# Antibody recognition of a charged surface on a FecR domain-containing protein

This site on a FecR domain-containing protein from Sphingosinicellaceae mixes acidic and basic side chains with small nonpolar patches. Covering a charged group strips away its water, so an antibody has to repay that cost with well-placed opposite charges or hydrogen bonds while also fitting the surrounding strands and loops. Nothing here is measured in a laboratory: all structures and outcomes are computed predictions.

Target sequence: MASGPGLAGIATVKRVTGSAAIERNKKPLPVVAGTKLETGDLLSTGKDGRISVTFIDDSRFSVGPGSRIRLTRFDFDDATHKGTSNTQVEKGALAVVSGQIAHENPKGMTVQTPTSVLGVRGTRFVVTVK

Starting antibody Fv: VH: EVQLVQSGAEVKKPGSSVKVSCKASGYTFTKYAMHWVRQAPGQGLEWIGYIVPINGDTKYAQKFQGRVTLTSDKSTSTAYMELSSLRSEDTAVYYCARHLDRLTGKVVWGQGTTVTVSS VL: DIQMTQSPSSLSASVGDRVTITCRASEHIYDFLSWYQQKPGKVPKLLIYNADDLQEGVPSRFSGSGSGTDFTLTISSLQPEDVATYYCQHREGRIYTFGQGTRLEIK

The predicted pose of the binder on its target:
Amino acid sequence: MASGPGLAGIATVKRVTGSAAIERNKKPLPVVAGTKLETGDLLSTGKDGRISVTFIDDSRFSVGPGSRIRLTRFDFDDATHKGTSNTQVEKGALAVVSGQIAHENPKGMTVQTPTSVLGVRGTRFVVTVK
Amino acid sequence: EVQLVQSGAEVKKPGSSVKVSCKASGYTFTKYAMHWVRQAPGQGLEWIGYIVPINGDTKYAQKFQGRVTLTSDKSTSTAYMELSSLRSEDTAVYYCARHLDRLTGKVVWGQGTTVTVSS
Amino acid sequence: DIQMTQSPSSLSASVGDRVTITCRASEHIYDFLSWYQQKPGKVPKLLIYNADDLQEGVPSRFSGSGSGTDFTLTISSLQPEDVATYYCQHREGRIYTFGQGTRLEIK
Repeated sequence: MASGPGLAGIATVKRVTGSAAIERNKKPLPVVAGTKLETGDLLSTGKDGRISVTFIDDSRFSVGPGSRIRLTRFDFDDATHKGTSNTQVEKGALAVVSGQIAHENPKGMTVQTPTSVLGVRGTRFVVTVK
Repeated sequence: EVQLVQSGAEVKKPGSSVKVSCKASGYTFTKYAMHWVRQAPGQGLEWIGYIVPINGDTKYAQKFQGRVTLTSDKSTSTAYMELSSLRSEDTAVYYCARHLDRLTGKVVWGQGTTVTVSS
Repeated sequence: DIQMTQSPSSLSASVGDRVTITCRASEHIYDFLSWYQQKPGKVPKLLIYNADDLQEGVPSRFSGSGSGTDFTLTISSLQPEDVATYYCQHREGRIYTFGQGTRLEIK
């Protein structure tokens, strides 16, 4: 059963600096610009690491040092801009620039931490855990 | 193979209207917006607007608001651009283009339709 | 509305030269900028998207750089087949804005 090109991909790694890792189903992926991400992927950074990501709805993540970030859900319909995005910040820092999902419906994009579920607060925001 | 095939060249008089068609194949027509872009002789590319075939939503560049109408027919996978109250400065090549695939960066253009407006 | 201003409007260069073309946005547009090449009588061809992502099949002598408001298209070693007009294009969701174009000739 075949699907069309790019149906699984939700984002692309734009830049990586320092120590970083990306895992899918507990297996490592290339940690370089151009790596295509999918729902469920885990992004990790060391003390000097950073990862920048652009999603297919034009939202952007900047993953700061010492972080663990899981892309738990991402659905986006480019024709209507309707969708849902959920991201789990287990540790560290995540800077977010909102995209078309949040523009269409602010409640469609959420970020989860160990203690809370955060909605979008404007165009740019930062989530820090520990 | 993704293709956009446009209707043939048109010669029109000032004050009339033109309707250009753009038939899509090789992809799910309702998955992407369709753009229209024109280029007058010796001039740059000028965005006209888009239509979203699944729901009919449109957006037009301010310059064309009130004179352009974009429509589509899902059953034939065809987009249409109608431009009214034609004048000589509307002489141009008119292109349809499928919206960018945001993951791969791919865009598809029609071959262009020359519309000539002269008395 | 966002305006895209290209410079220069035209230029001539010799085969083998390094060529740069710039595009300035009137507002911060992150990296949502594309570069197109258009040869006379042909449809526009996408070269670069998202400021620096090279489209499949485009020669590696083409590259893009920049973010924010200032962007550059570079041809590292000009070839005869690169004679064309080059356009930058910003997209905001589904709204497109083209620069005025830069005409490149060989001399």

Numbering is sequential along each chain. Antibody residues are marked VH or VL, and unmarked residues belong to the target. Each mutant is made from, and compared with, the template, meaning the best design so far.

In the starting model, VH Arg102 forms salt bridges with target Asp58 and Asp78, and VL Arg91 also pairs with Asp58. VL Asp31, VL Asp52 and VL Asp53 gather around target Lys14, while VH Leu103 rests against Gly9, Lys36 and Ile56.

## The Ala79 loop and the charged patches

It would seem that VH Val52Phe leaves predicted affinity for the target far lower. The valine, in CDR-H2, sits against target Ala79, whereas the mutant cannot be placed on the target with confidence. A phenyl ring may be too bulky for so close an approach. The starting design remains the template.

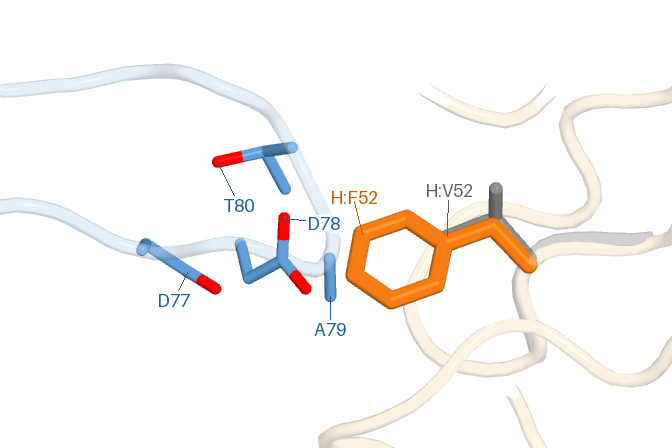
VH Val52Phe overlaid on the template's pose near target Asp78, Ala79 and Thr80, with the old side chain gray, the new one orange and target residues blue. Here and below, any dashes link polar atoms that lie close in one sampled model; the description keeps to bonds found in a majority of the models.

Incorporating VH Gly105Arg and VL Asp53Glu is predicted to boost affinity greatly. In CDR-L2, the glutamate keeps the salt bridge to target Lys14, and its extra methylene may allow a better geometry. In CDR-H3, the arginine replaces a glycine that has no lasting contact and brings a positive charge near target Lys36, while VH Leu103 loses its hold on that lysine. These contacts do not readily explain the gain, and neither change can be credited alone. Both enter the template.

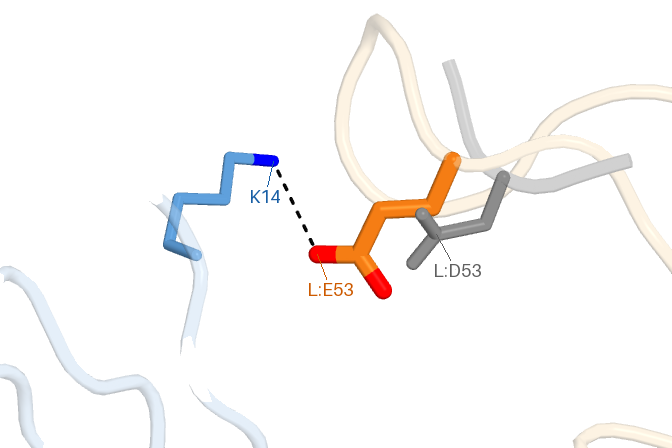
VL Asp53Glu beside target Lys14.

Predicted binding after VL Glu92Arg is sharply reduced. The CDR-L3 glutamate only grazes target Asp58 and Gln100, and the mutant has no reliable bound model. Although an arginine near Asp58 looks attractive, it may crowd positive charge into a loop that already holds VL Arg91 and VL Arg94. The change is dropped.

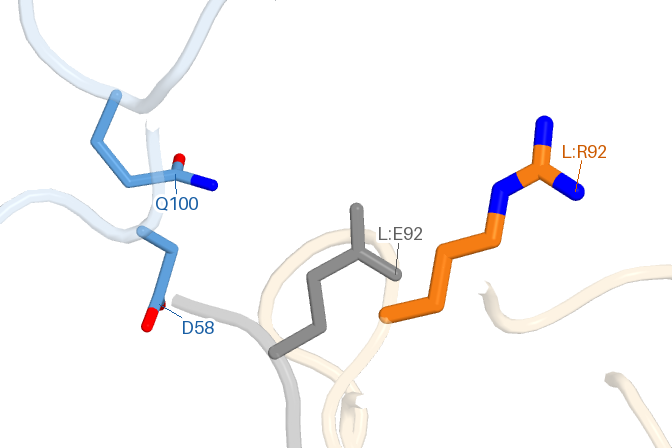
VL Glu92Arg overlaid on the template's pose, with target Asp58 and Gln100.

It appears that VH Val52Ile with VL Arg94Ser leaves modelled affinity much lower. In the template, the valine touches target Ala79, and the CDR-L3 arginine hydrogen-bonds to the Ala79 backbone and lies against His81. The mutant's placement is uncertain, so extra bulk at one position and lost reach at the other are both possible causes. Neither change is kept.

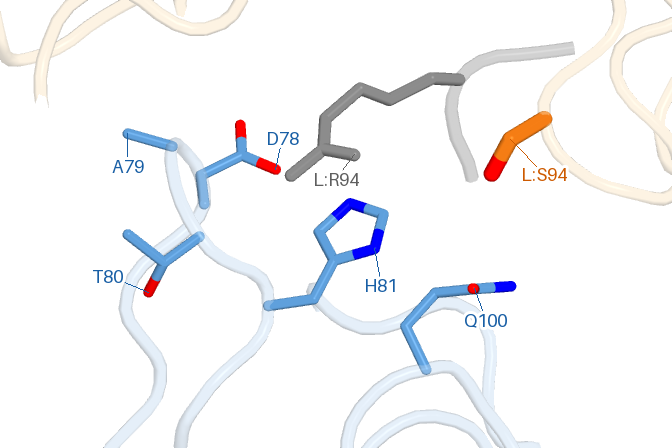
VL Arg94Ser overlaid on the template's pose, with target Asp78, Ala79, Thr80, His81 and Gln100.

## The rim of the interface

Introducing VH Thr30Asn and VL Tyr49Arg is expected to reduce affinity severely. Threonine and asparagine alike skim target Ala79 from CDR-H1. The framework tyrosine lightly touches Asp58, whereas the arginine finds no steady partner, and VL Asn50 gains a hydrogen bond to Arg60. Such small differences do not account for the loss. The template stands.

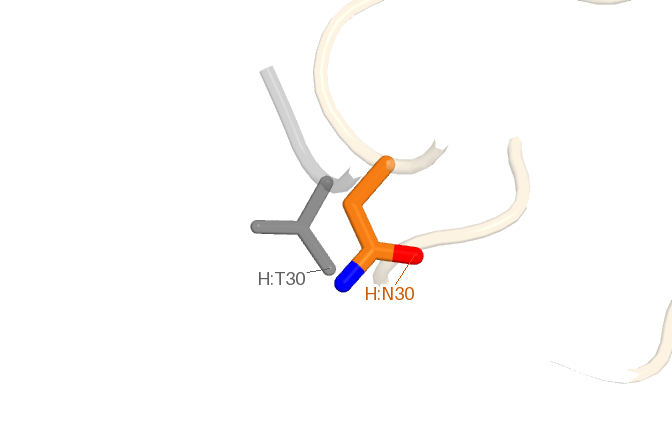
VH Thr30Asn, with no target residue near enough to be drawn.

Computed binding after VH Val52Phe, now made on the updated template, is again greatly reduced. The valine still meets target Ala79, and the mutant again lacks a trustworthy pose, consistent with too little room for the ring. The valine stays.

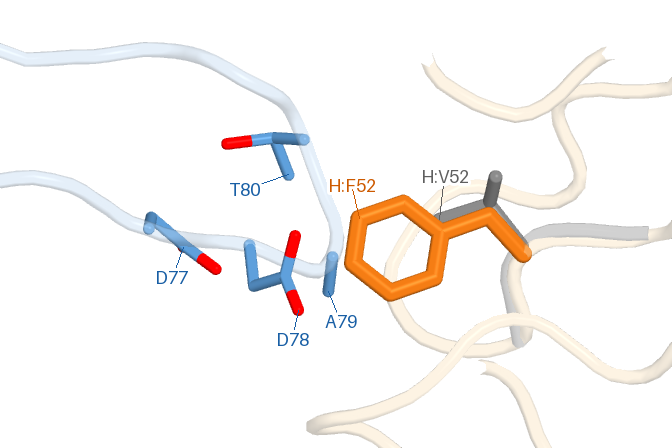
VH Val52Phe overlaid on the template's pose, with target Asp77 through Thr80.

## CDR-L1 and CDR-H2

It would seem that VL Asp31His leaves predicted affinity higher. The CDR-L1 aspartate forms salt bridges with target Lys14 and Arg60; the histidine instead lies against Arg60 and hydrogen-bonds to the Asp58 backbone. The antibody also shifts on the target. VH Arg105 leaves the like charge of Lys36 and bonds to the Phe55 backbone, VH Leu103 settles against Lys36 and Ile56, and VL Tyr30 releases Val97 and Arg124. The benefit plausibly comes from this wider rearrangement as well as from the histidine's own contacts. This mutant becomes the template.

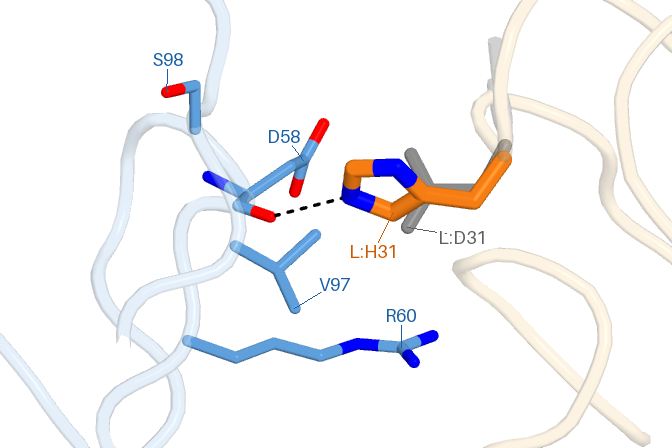
VL Asp31His, with the earlier antibody overlaid on the new pose, near target Asp58, Arg60, Val97 and Ser98.

Incorporating VH Val52Phe and VL Phe32Tyr is predicted to raise affinity. The tyrosine keeps the ring contacts with target Asp58, Gln100 and His103, gives up Gly99, and adds hydrogen bonds to His103 and the Gln100 backbone. Its hydroxyl is the likelier source of the gain, although the change is not tested alone. Neither valine nor phenylalanine at VH 52 has a lasting target contact in the shifted pose, which may be why the ring is now tolerated. Both changes are carried forward.

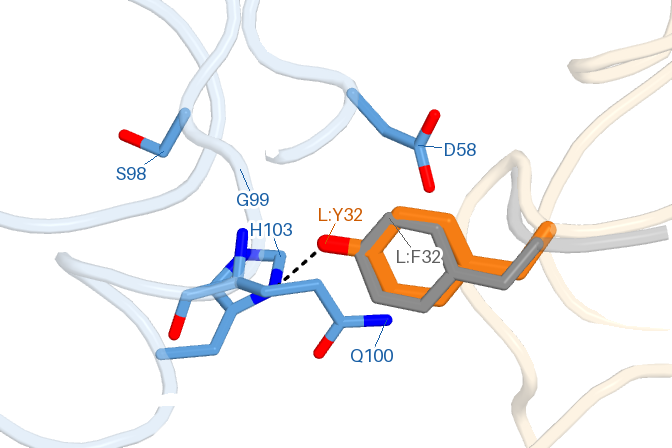
VL Phe32Tyr among target Asp58, Ser98, Gly99, Gln100 and His103.

Modelled binding after VH Asn55Lys and VL Leu33Phe is reduced. Neither position engages the target steadily before or after, so the effect is presumably indirect. VH Phe52 and VL Arg94 gain contacts on the Ala79 loop, but VH His99 loses its hydrogen bond to Asp78, and VH Leu103 parts from Ala11 and Thr12. The pair is discarded.

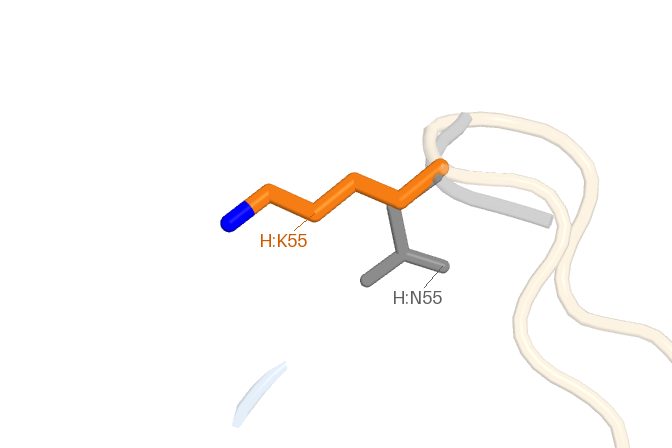
VH Asn55Lys, with the earlier antibody overlaid on the new pose and no target residue close enough to draw.

## CDR-H3 and the light-chain contacts

It appears that VH Arg102Tyr with VL Asp52Pro leaves computed affinity far lower. The tyrosine preserves the arginine's packing against target Ile56, Phe76 and Asp78, but loses the salt bridges to Asp58 and Asp78 and the hydrogen bond to the Ile56 backbone. The proline in CDR-L2 gives up a salt bridge to Arg60. A new pairing of VL Arg94 with Asp78 seemingly cannot compensate, and the template is retained.

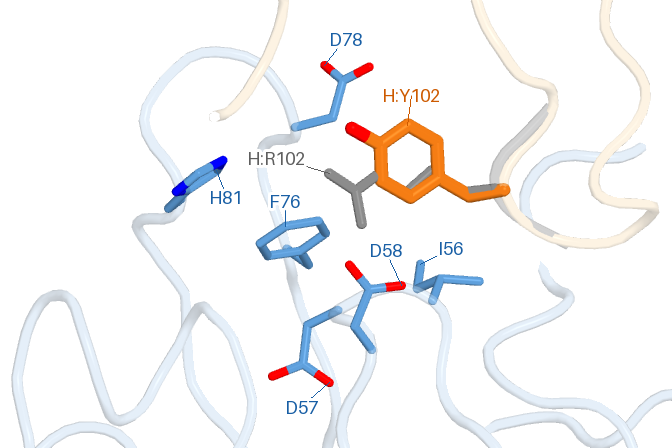
VH Arg102Tyr near target Ile56, Asp58, Phe76 and Asp78.

Introducing VL Glu53Asn and VL Leu54Phe is expected to cut affinity steeply. In this template the glutamate bridges target Lys14 and Arg60 and hydrogen-bonds to Thr54, while the shorter, neutral asparagine only brushes Thr54 and Arg60. VL His31 also loses its contact with Arg60. Either residue at VL 54 scarcely reaches Lys14, so lost charge and length at VL 53 are the more probable cause. Neither change is adopted.

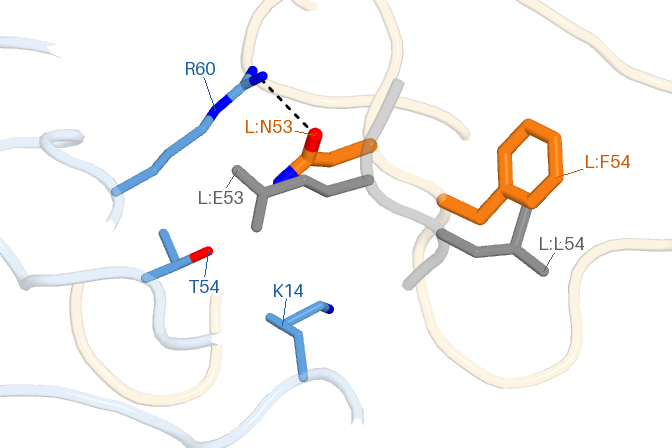
VL Glu53Asn and VL Leu54Phe with target Lys14, Thr54 and Arg60.

Predicted binding after VH Arg102His and VL Tyr32Phe is weaker. The histidine keeps the bond to the target Ile56 backbone and hydrogen-bonds to Asp78, but lacks the arginine's salt bridges and its contact with Phe76. The phenylalanine loses the hydrogen bonds to Gln100 and His103. Both changes remove polar interactions, and their shares cannot be separated. The template is unchanged.

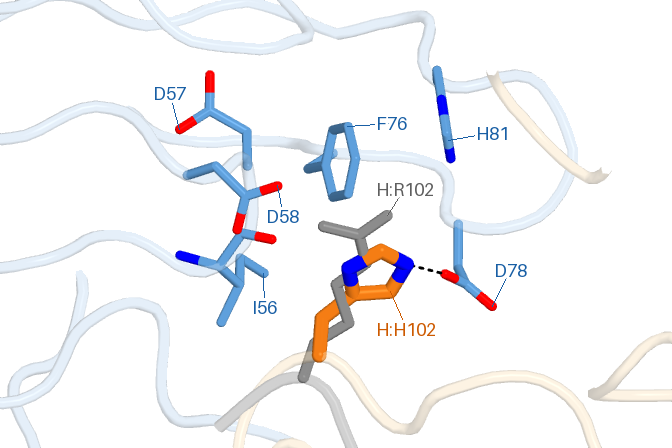
VH Arg102His near target Ile56, Asp58, Phe76 and Asp78.

It would seem that VH Arg105Thr with VL Tyr30Glu leaves modelled affinity much lower. The template's arginine bonds to the target Phe55 backbone and pairs with Asp58, while the tyrosine leans on His103. No dependable pose emerges for the mutant. Threonine is probably too short to replace the arginine, and glutamate may be a poor substitute for an aromatic surface. Both changes are set aside.

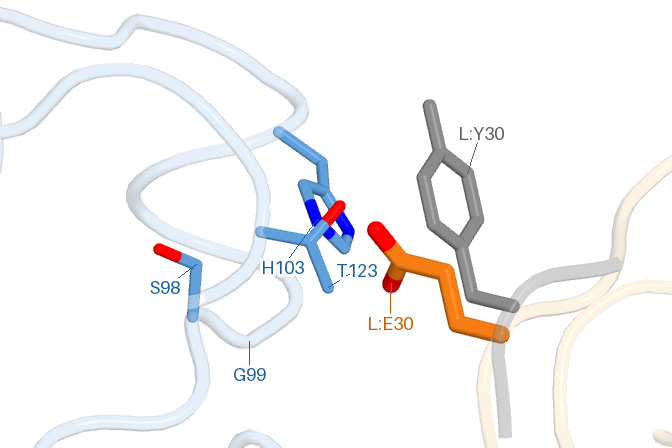
VL Tyr30Glu overlaid on the template's pose, with target Ser98, Gly99, His103 and Thr123.

Incorporating VL Tyr49Met and VL Gly93Leu is predicted to reduce affinity greatly. The framework tyrosine now hydrogen-bonds to target Lys14, whereas methionine merely grazes Asp58. In CDR-L3, the glycine's backbone bond to His81 gives way to leucine packing against Thr80 and His81, and VH Arg105 loses its bond to Phe55. The added nonpolar contact apparently does not repay the lost hydrogen bonds, and the pair is not kept.

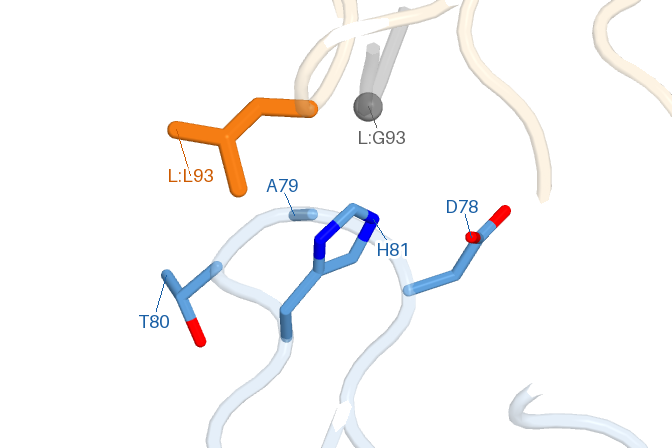
VL Gly93Leu beside target Asp78, Ala79, Thr80 and His81.

## The interface as a whole

The best design carries VH Val52Phe, VH Gly105Arg, VL Asp31His, VL Phe32Tyr and VL Asp53Glu. It is predicted to bind far better than the starting antibody.

Final sequence: VH: EVQLVQSGAEVKKPGSSVKVSCKASGYTFTKYAMHWVRQAPGQGLEWIGYIFPINGDTKYAQKFQGRVTLTSDKSTSTAYMELSSLRSEDTAVYYCARHLDRLTRKVVWGQGTTVTVSS VL: DIQMTQSPSSLSASVGDRVTITCRASEHIYHYLSWYQQKPGKVPKLLIYNADELQEGVPSRFSGSGSGTDFTLTISSLQPEDVATYYCQHREGRIYTFGQGTRLEIK

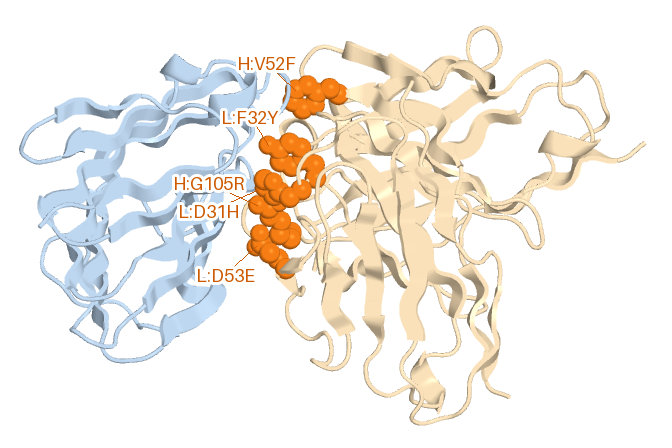
The final complex, with the target pale blue, the antibody pale orange and the side chains that differ from the start as orange spheres.

The predictions favor long, charged side chains matched to each patch of the target. Arginines at VH 102, VH 105 and VL 91 surround Asp58, with VH Arg102 also reaching Asp78. On the basic side, VL Glu53 spans Lys14 and Arg60, supported by VL Asp52. Rings that can hydrogen-bond are favored at VL His31, VL Tyr32 and VL Tyr49, while VH Leu103 supplies nonpolar contact around Ile56.

The predictions disfavor shortening or neutralizing the charged contacts, trading hydrogen bonds for nonpolar bulk, placing arginine at VL 92, and enlarging VH 52 while it sits against Ala79. Many of these preferences rest on paired changes, and the behavior of VH 52 suggests that they can depend on the pose the rest of the antibody adopts.